Student: Which two chains are we working with?

Tutor: The target is a lipocalin-like domain-containing protein from Flavobacterium circumlabens, possibly one domain of it. The binder is a nanobody, numbered here sequentially along the chain.

Target sequence: MDTSKENPLNGKWNWVSSTGGFIGSTLTPASEKKTMTIEISNSTIKKYENGNLLSENTFSIKNQNSIYGDNKKMIVIENMPSQSFEIKDNKLYLNDECHDCYQSEYIRIK
Starting binder sequence: QVQLQESGGGLVQAGGSLRLSCAVSGITVSLNAMYWYRQAPGKQRELVAIIHYDGRPEYADSAKGRFTISRDNTKNTVYLQMDNLKPEDTAVYYCNAQMNNDDYWGQGTQVTVSS

Modelled complex:
């Protein structure tokens, strides 16, 4: 059975903002003068910056303890830091697993 | 497995400069936030600078305008360039990395700034 219809991460996601850092900044496409898009298809995640492919990785989803709480759903890529995530309606929240790092919001597009 | 090794500390006159290095193994510096902390005797350890995985630096107020964090991804090494040093900068400086709930520290390198 193709599980792509059952994976809520599948789709294209535009970067809306990132909040955090040491000084508590909010970063946006306007402030950074760039766009970012994530495309997720089954177990593949592609990241784009200004329309250019930056990375393409195979990932898995695991429930793990996070610096943000126990038993969080995580995007795990071999040999890379994990990101915890939540999906609410048409928004995807991705959280870096490091202190004084960023929590990012994406919005689903088509 | 993960190892961070600082070097480049030493004795310097006020107004002088030092460049600290942190050689990293087991973690890829271009995929992680990397940190410099310092601790003076009798004081709490404090953050000095961060270089985020996208290369964006951030500085504590005490370091702004005088210190520059950078990295060399081919050598997997993080740097802290310290200019216009003051006696108040005297401390042990530590390199730090954080990945997946784990916290990794180097042994520290002593920086001593004399008047």
């Amino acid at each position: 059975m193709d599980t792509s219809k059952e994976n809520p991460l599948n789709g294209k996601w535009n970067w809306v903002s990132s909040t955090g850092g040491f000084i508590g900044s909010t970063l946006t496409p306007a402030s950074e003068k760039k766009t970012m898009t994530i495309e997720i298809s089954n177990s593949t995640i592609k990241k784009y910056e200004n329309g250019n492919l930056l990375s393409e990785n195979t990932f898995s989803i695991k429930n793990q303890n996070s610096i943000y709480g126990d038993n969080k759903k995580m995007i795990v890529i071999e040999n890379m830091p994990s990101q915890s995530f939540e999906i609410k309606d048409n928004k995807l929240y991705l959280n870096d697993e490091c202190h004084d790092c960023y929590q990012s919001e994406y919005i689903r597009i088509k | 497995q993960v190892q961070l090794q600082e070097s480049g500390g030493g004795l310097v006159q006020a107004g002088g400069s030092l460049r600290l290095s942190c050689a990293v193994s087991g973690i890829t510096v271009s995929l992680n936030a990397m940190y410099w902390y310092r601790q003076a005797p009798g004081k709490q350890r404090e953050l000095v600078a961060i270089i985020h995985y996208d290369g964006r630096p951030e500085y504590a107020d005490s370091a702004k305008g005088r210190f520059t964090i950078s990295r060399d991804n081919t050598k997997n090494t993080v740097y802290l360039q310290m200019d216009n040093l003051k006696p108040e900068d005297t401390a042990v400086y530590y390199c730090n990395a954080q990945m997946n709930n784990d916290d990794y520290w180097g042994q520290g390198t002593q920086v001593t700034v004399s008047s």

Student: Which part of the target matters?

Tutor: Mostly loops: G21 to L27, N65 and I67, N79 to P81, and E97 to C101. E32 on a helix and Y102 on a strand complete the site. It mixes greasy side chains, acids and exposed backbone. The starting binder has no settled pose there. Structures and outcomes alike are what a prediction model expects, not measurements, and real binding may differ.

Student: The first step combines three CDR2 mutations, H52K, R56G and Y59L. With no settled pose, the old residues have no contacts I can rely on. Does the variant weaken or strengthen the binder's association with the target?

Tutor: It is predicted to weaken it, so the starting design remains the baseline. The variant has no settled pose either, so contacts can't explain the drop or divide the blame among the three.

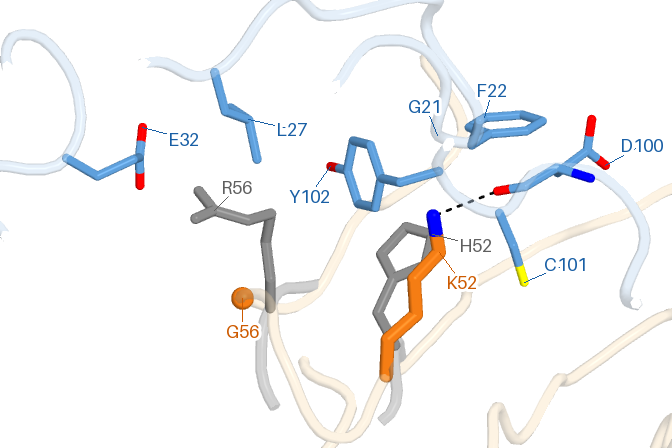
Close-up of H52K and R56G near target residues F22, E32, D100 and Y102, with old side chains gray, new ones orange and the target blue. These views use one predicted model apiece and draw its polar contacts as dashes; the discussion ignores those that don't recur across predictions.

Student: Next is H52Y alone, again from a histidine without reliable contacts. Keep or toss, binding-wise?

Tutor: Keep; predicted binding improves by a large margin, and this is the new baseline. A settled pose appears, in which Y52's side chain hydrogen-bonds to the backbone of target F22 and D100 and packs against C101 and Y102. Tyrosine probably suits this spot because it offers both an aromatic face and a polar hydroxyl.

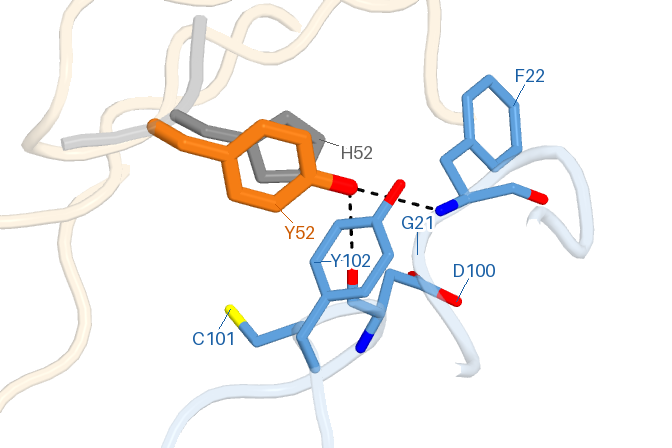
Close-up of H52Y near target residues F22, D100, C101 and Y102.

Student: This step combines Y52F, Y53I and N100A. Y52 has the contacts you just described, Y53 in CDR2 lightly touches target D96, and N100 in CDR3 grazes M80, P81 and S82. Can the triple variant out-bind the running best?

Tutor: No, it is predicted to fall far short, and the baseline stays. The settled pose disappears. Y52F removes the hydroxyl that made hydrogen bonds, which may contribute, but three mutations together can't be separated.

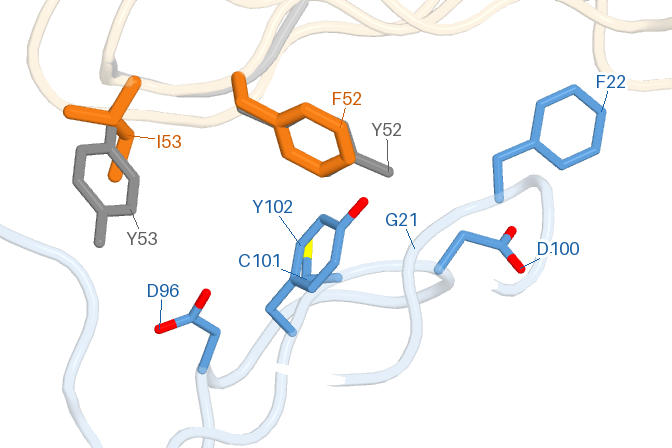
Close-up of Y52F and Y53I, laid onto the earlier design's pose, near target residues F22, D96, D100 and Y102.

Student: L31A is in CDR1, where L31 makes slight contact with target N79, M80 and P81. Does it raise, lower or preserve binding?

Tutor: It lowers it, by a large predicted margin, so L31 stays in the baseline. No confident pose remains. Alanine is much smaller, so it probably offers too little greasy surface to M80 and P81.

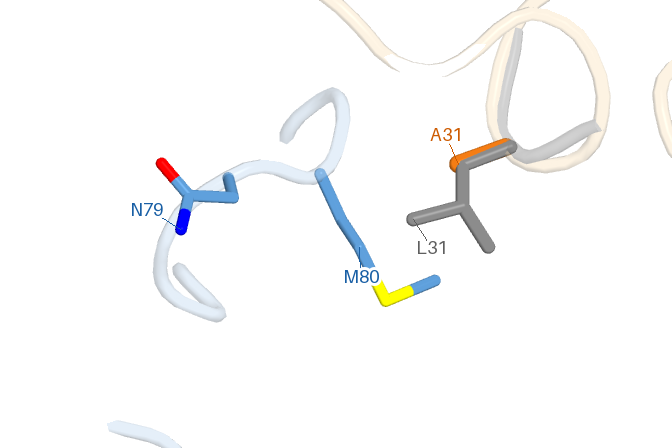
Close-up of L31A near target residues N79 and M80.

Student: Now N101S, in CDR3. N101's side chain hydrogen-bonds to the backbone of target N65. Is serine likely to make the binder stickier?

Tutor: No, likely far less sticky, according to the prediction. The baseline is unchanged, and the variant loses its defined pose. Serine is polar too, but shorter, so it may not reach the N65 backbone as asparagine does.

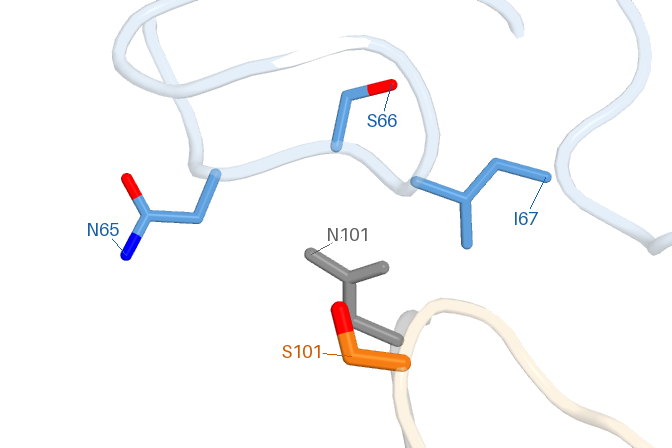
Close-up of N101S near target residues N65, S66 and I67.

Student: R56K keeps a positive charge in CDR2. R56 hydrogen-bonds to target Y102 and packs against it. What is the expected outcome relative to the running best?

Tutor: Likely severely impaired, so R56 is retained. The model no longer places the binder confidently. Charge alone seems insufficient; arginine's larger, flatter head group probably serves Y102 better.

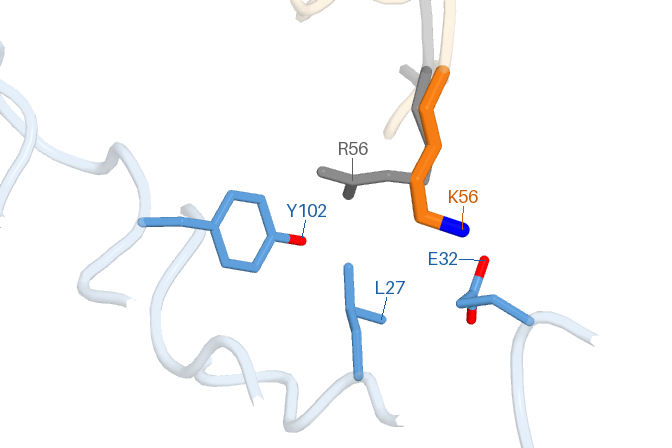
Close-up of R56K near target residues L27, E32 and Y102.

Student: N100T changes just one CDR3 residue, the asparagine that grazes M80, P81 and S82. Does it weaken or strengthen the association?

Tutor: It weakens it greatly, by prediction, and the baseline stands. The pose is lost. N100's contacts are so slight that they don't explain the size of this drop.

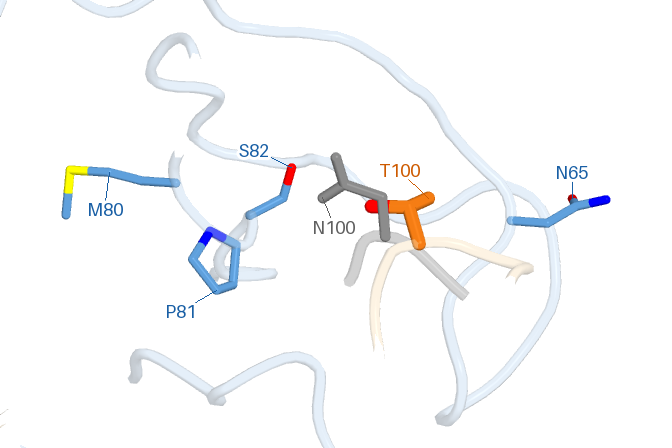
Close-up of N100T, laid onto the earlier design's pose, near target residues N65, M80, P81 and S82.

Student: L31Q returns to the CDR1 leucine beside N79, M80 and P81, this time with a longer, polar side chain. Keep or toss?

Tutor: Toss; predicted binding worsens, though less drastically than with L31A. The baseline keeps L31. Here the pose survives: Q31 packs against M80, and binder M99 gains a contact with P81, while framework L47 loses its packing on D100. Glutamine's polarity may suit this greasy patch less well than leucine.

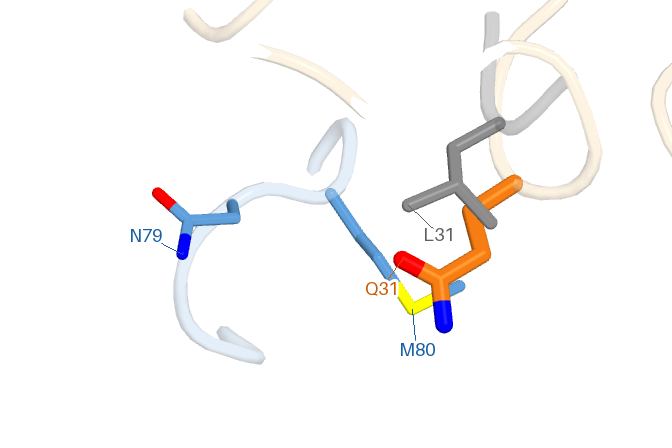
Close-up of L31Q near target residues N79 and M80.

Student: N100F puts a large aromatic ring where N100 only skims M80, P81 and S82. Can it out-bind the running best?

Tutor: No, it is predicted to fall far short, and N100 stays in the baseline. No reliable pose remains. Extra bulk might be the problem here, but the smaller change to threonine failed as well, and the contacts don't settle why.

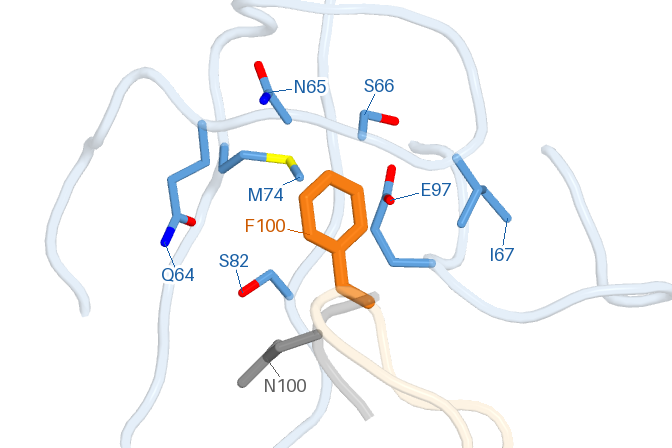
Close-up of N100F, laid onto the earlier design's pose, near target residues N65, I67, S82 and E97.

Student: This step joins L31F, D54Q and E58G. L31 touches N79, M80 and P81 lightly, and D54 in CDR2 just reaches target K34. E58, also in CDR2, hydrogen-bonds through its side chain to the backbone of F22 and I23 and to Y102, and packs on I23. Does the set raise, lower or preserve binding?

Tutor: It lowers it, with a large predicted loss, so none of the three is carried forward. The pose dissolves. Glycine has no side chain to replace E58's hydrogen bonds, a plausible contributor, but the step doesn't isolate it.

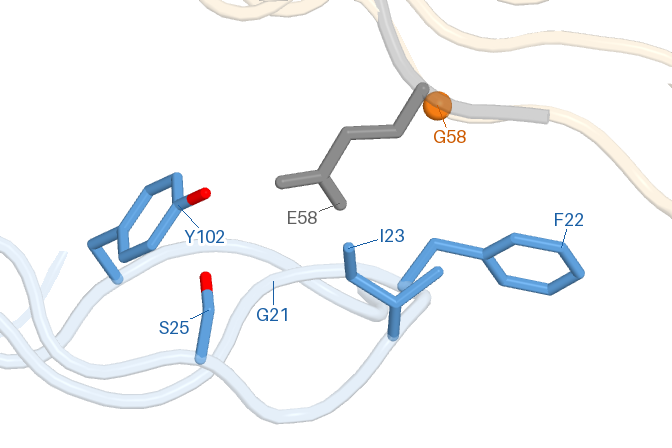
Close-up of E58G near target residues F22, I23, S25 and Y102.

Student: Another set: L31D, E58W and Q98S. L31 and E58 have the contacts we just covered, and Q98 in CDR3 hydrogen-bonds to the backbone of target H99 and packs on it. Is this variant likely to be stickier?

Tutor: No, it is predicted to be far less sticky. The baseline holds, and the variant has no confident placement. The set puts a charge by the greasy M80 patch and removes E58's acid, but the individual effects remain unknown.

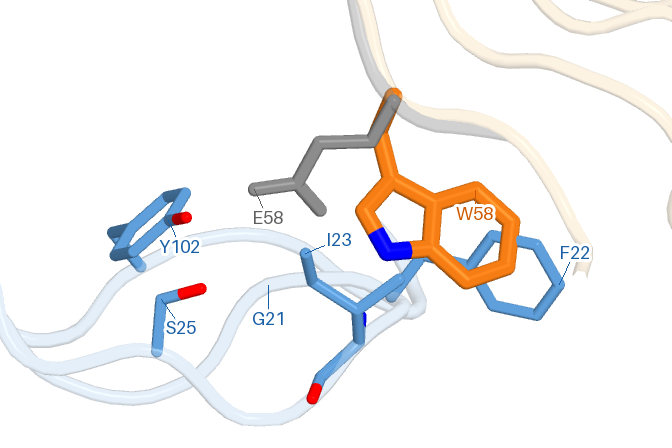
Close-up of E58W, laid onto the earlier design's pose, near target residues F22, I23, S25 and Y102.

Student: E58V tests that position alone, replacing the glutamate that bonds to F22, I23 and Y102. What is the expected outcome?

Tutor: Likely far worse than the reference, so E58 remains. The pose is lost again. Valine could still offer I23 a greasy surface, but its side chain can't hydrogen-bond, which probably matters more.

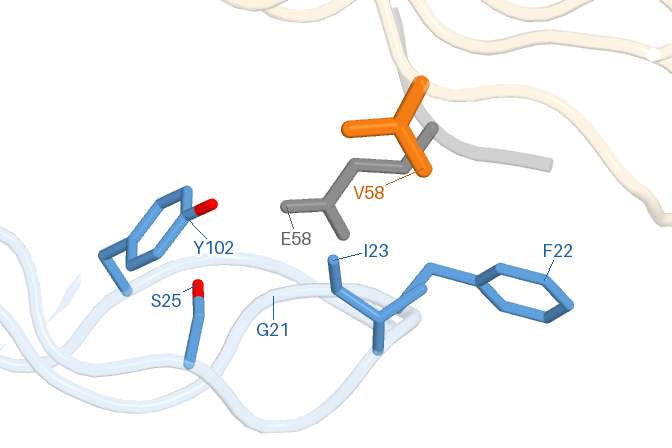
Close-up of E58V near target residues F22, I23, S25 and Y102.

Student: Next, Y35F, Y52D and Y59F. Y35 in CDR1 hydrogen-bonds to the H99 backbone and packs on H99. Y52 bonds to the F22 and D100 backbone and packs on C101 and Y102, while Y59 lightly touches F22 and I23. Does the trio weaken or strengthen the association?

Tutor: It is predicted to weaken it greatly, leaving the baseline as it was. No settled pose survives. Y52D swaps an aromatic ring for a negative charge near target D100, which could be unfavorable, but the other two mutations may share the blame.

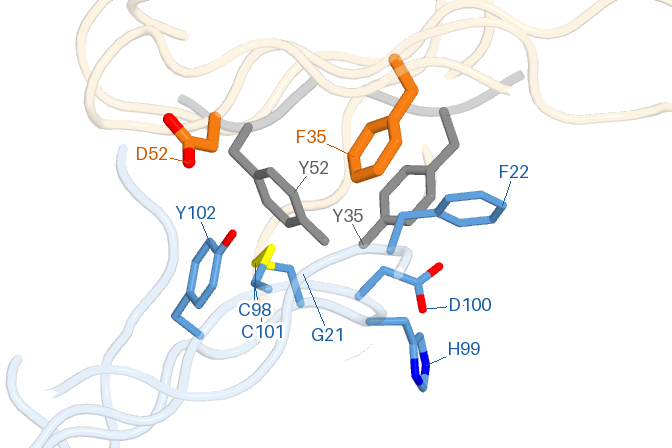
Close-up of Y52D and Y35F near target residues F22, H99, D100 and Y102.

Student: Now three in CDR1: L31F, N32Y and Y35H. L31 grazes N79, M80 and P81; N32 packs on P81; Y35 bonds to and packs on H99. Keep or toss?

Tutor: Toss; predicted binding worsens, and the baseline stays. F31 does pack on N79 and M80, but Y32 and H35 have no steady target contact. A33 gains packing on C98, and Y53 on P81 and D96, while L47 loses D100 and Q98 loses H99. The losses may outweigh the gains, though no single mutation can be blamed.

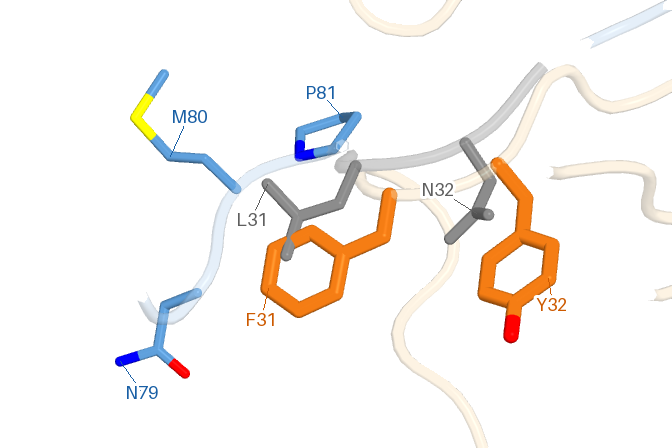
Close-up of L31F and N32Y, with the old binder laid onto the new pose, near target residues N79, M80 and P81.

Student: E58D keeps the acid but shortens it. E58 bonds to F22, I23 and Y102. Can aspartate out-bind the running best?

Tutor: No, it is expected to fall far short, so the glutamate stays. The pose vanishes here too. With the charge kept, the likeliest problem is aspartate's shorter reach.

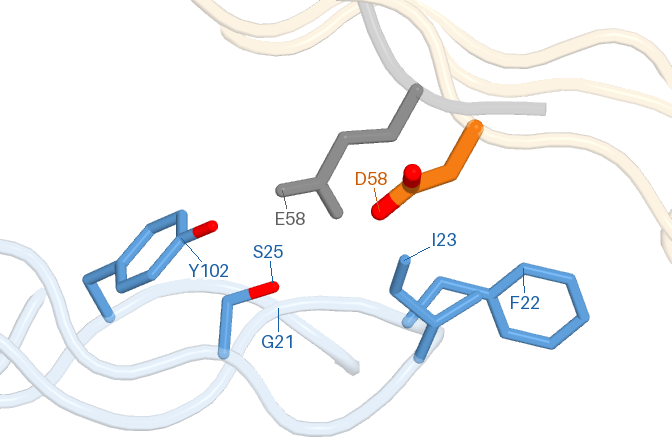
Close-up of E58D near target residues F22, I23, S25 and Y102.

Student: Q98Y replaces the CDR3 glutamine that bonds to the H99 backbone and packs on H99. Does it raise, lower or preserve binding?

Tutor: It raises it, by a large predicted margin, and becomes the new baseline. Y98 gives up the hydrogen bond but packs across I67, E97, C98 and H99. A33 also packs on C98, and D103 hydrogen-bonds to H99, while L47 loses D100 and M99 loses M80. The broad aromatic surface probably more than repays the lost bond.

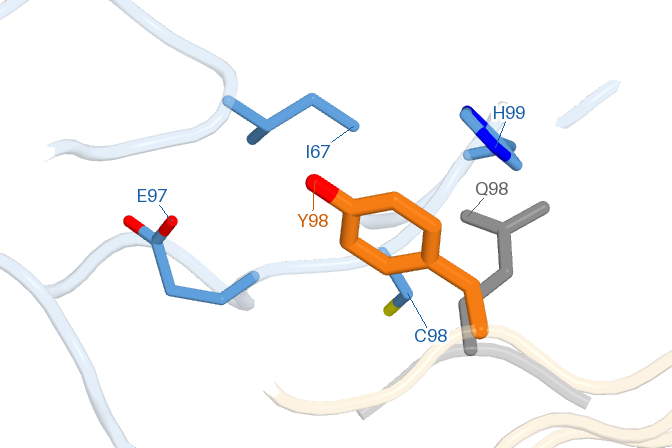
Close-up of Q98Y near target residues I67, E97, C98 and H99.

Student: From that baseline come Y52R, E58Q and Y98N. Y52 contacts F22, D100, C101 and Y102; E58 contacts F22, I23 and Y102; Y98 packs on I67, E97, C98 and H99. Is this likely to be stickier?

Tutor: No, likely far less sticky, by prediction, so all three old residues stay. There is no confident pose. The set removes two aromatic rings and an acid from well-used positions, but it can't say which loss counts most.

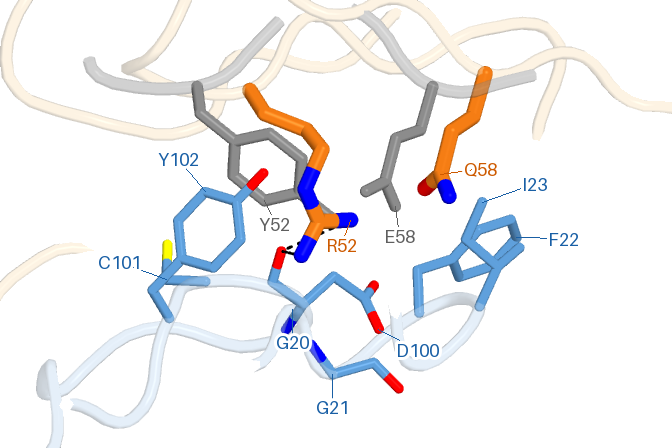
Close-up of Y52R and E58Q near target residues F22, I23, D100 and Y102.

Student: This step has Y53H, D54S and M99F. Y53 lightly touches D96, D54 grazes K34, and M99 in CDR3 has no steady contact. What is the expected outcome?

Tutor: Likely improved relative to the reference, so the trio is carried forward. F99 packs on N79, M80 and P81, and R56 gains a salt bridge with E32. H53 and S54 make no steady contact. F99's aromatic bulk probably suits the greasy patch, but the gain belongs to the set.

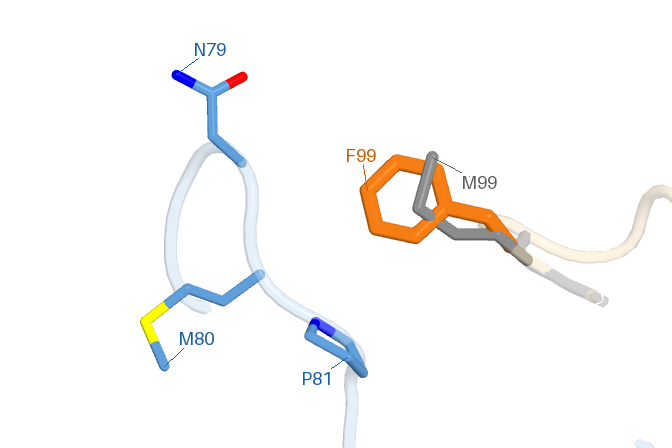
Close-up of M99F near target residues N79, M80 and P81.

Student: So which design is best overall?

Tutor: This one, from that latest step, which is predicted to bind far better than the start.

Final binder sequence: QVQLQESGGGLVQAGGSLRLSCAVSGITVSLNAMYWYRQAPGKQRELVAIIYHSGRPEYADSAKGRFTISRDNTKNTVYLQMDNLKPEDTAVYYCNAYFNNDDYWGQGTQVTVSS

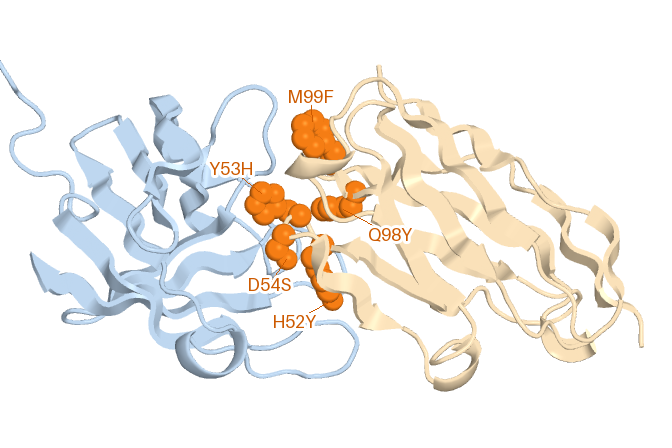
The whole final complex, with the target pale blue, the binder pale orange, and the side chains that differ from the start shown as orange spheres.

Student: What does this target want from a binder?

Tutor: In CDR2, the predictions favor tyrosine at 52, for packing on C101 and Y102 and bonding to the F22 and D100 backbone. They favor glutamate at 58, where neither a shorter acid nor a greasy valine holds up, and arginine at 56, which lysine doesn't replace.

In CDR3, they favor a broad aromatic at 98 against I67 to H99, and asparagine at 101 for the N65 backbone. Phenylalanine at 99 looks promising against M80 and P81, though it was tested only alongside Y53H and D54S. N100 is best left alone, for reasons the contacts don't reveal.

In CDR1, leucine at 31 is favored over alanine or glutamine. Y35 contacts H99 and is worth keeping, but its replacements were tried only in combinations.

What to avoid, then, is trimming the side chains that reach the target's backbone, or trading the aromatic at 52 or 98 for a small or charged residue. That last caution is more tentative, since most such swaps came in groups.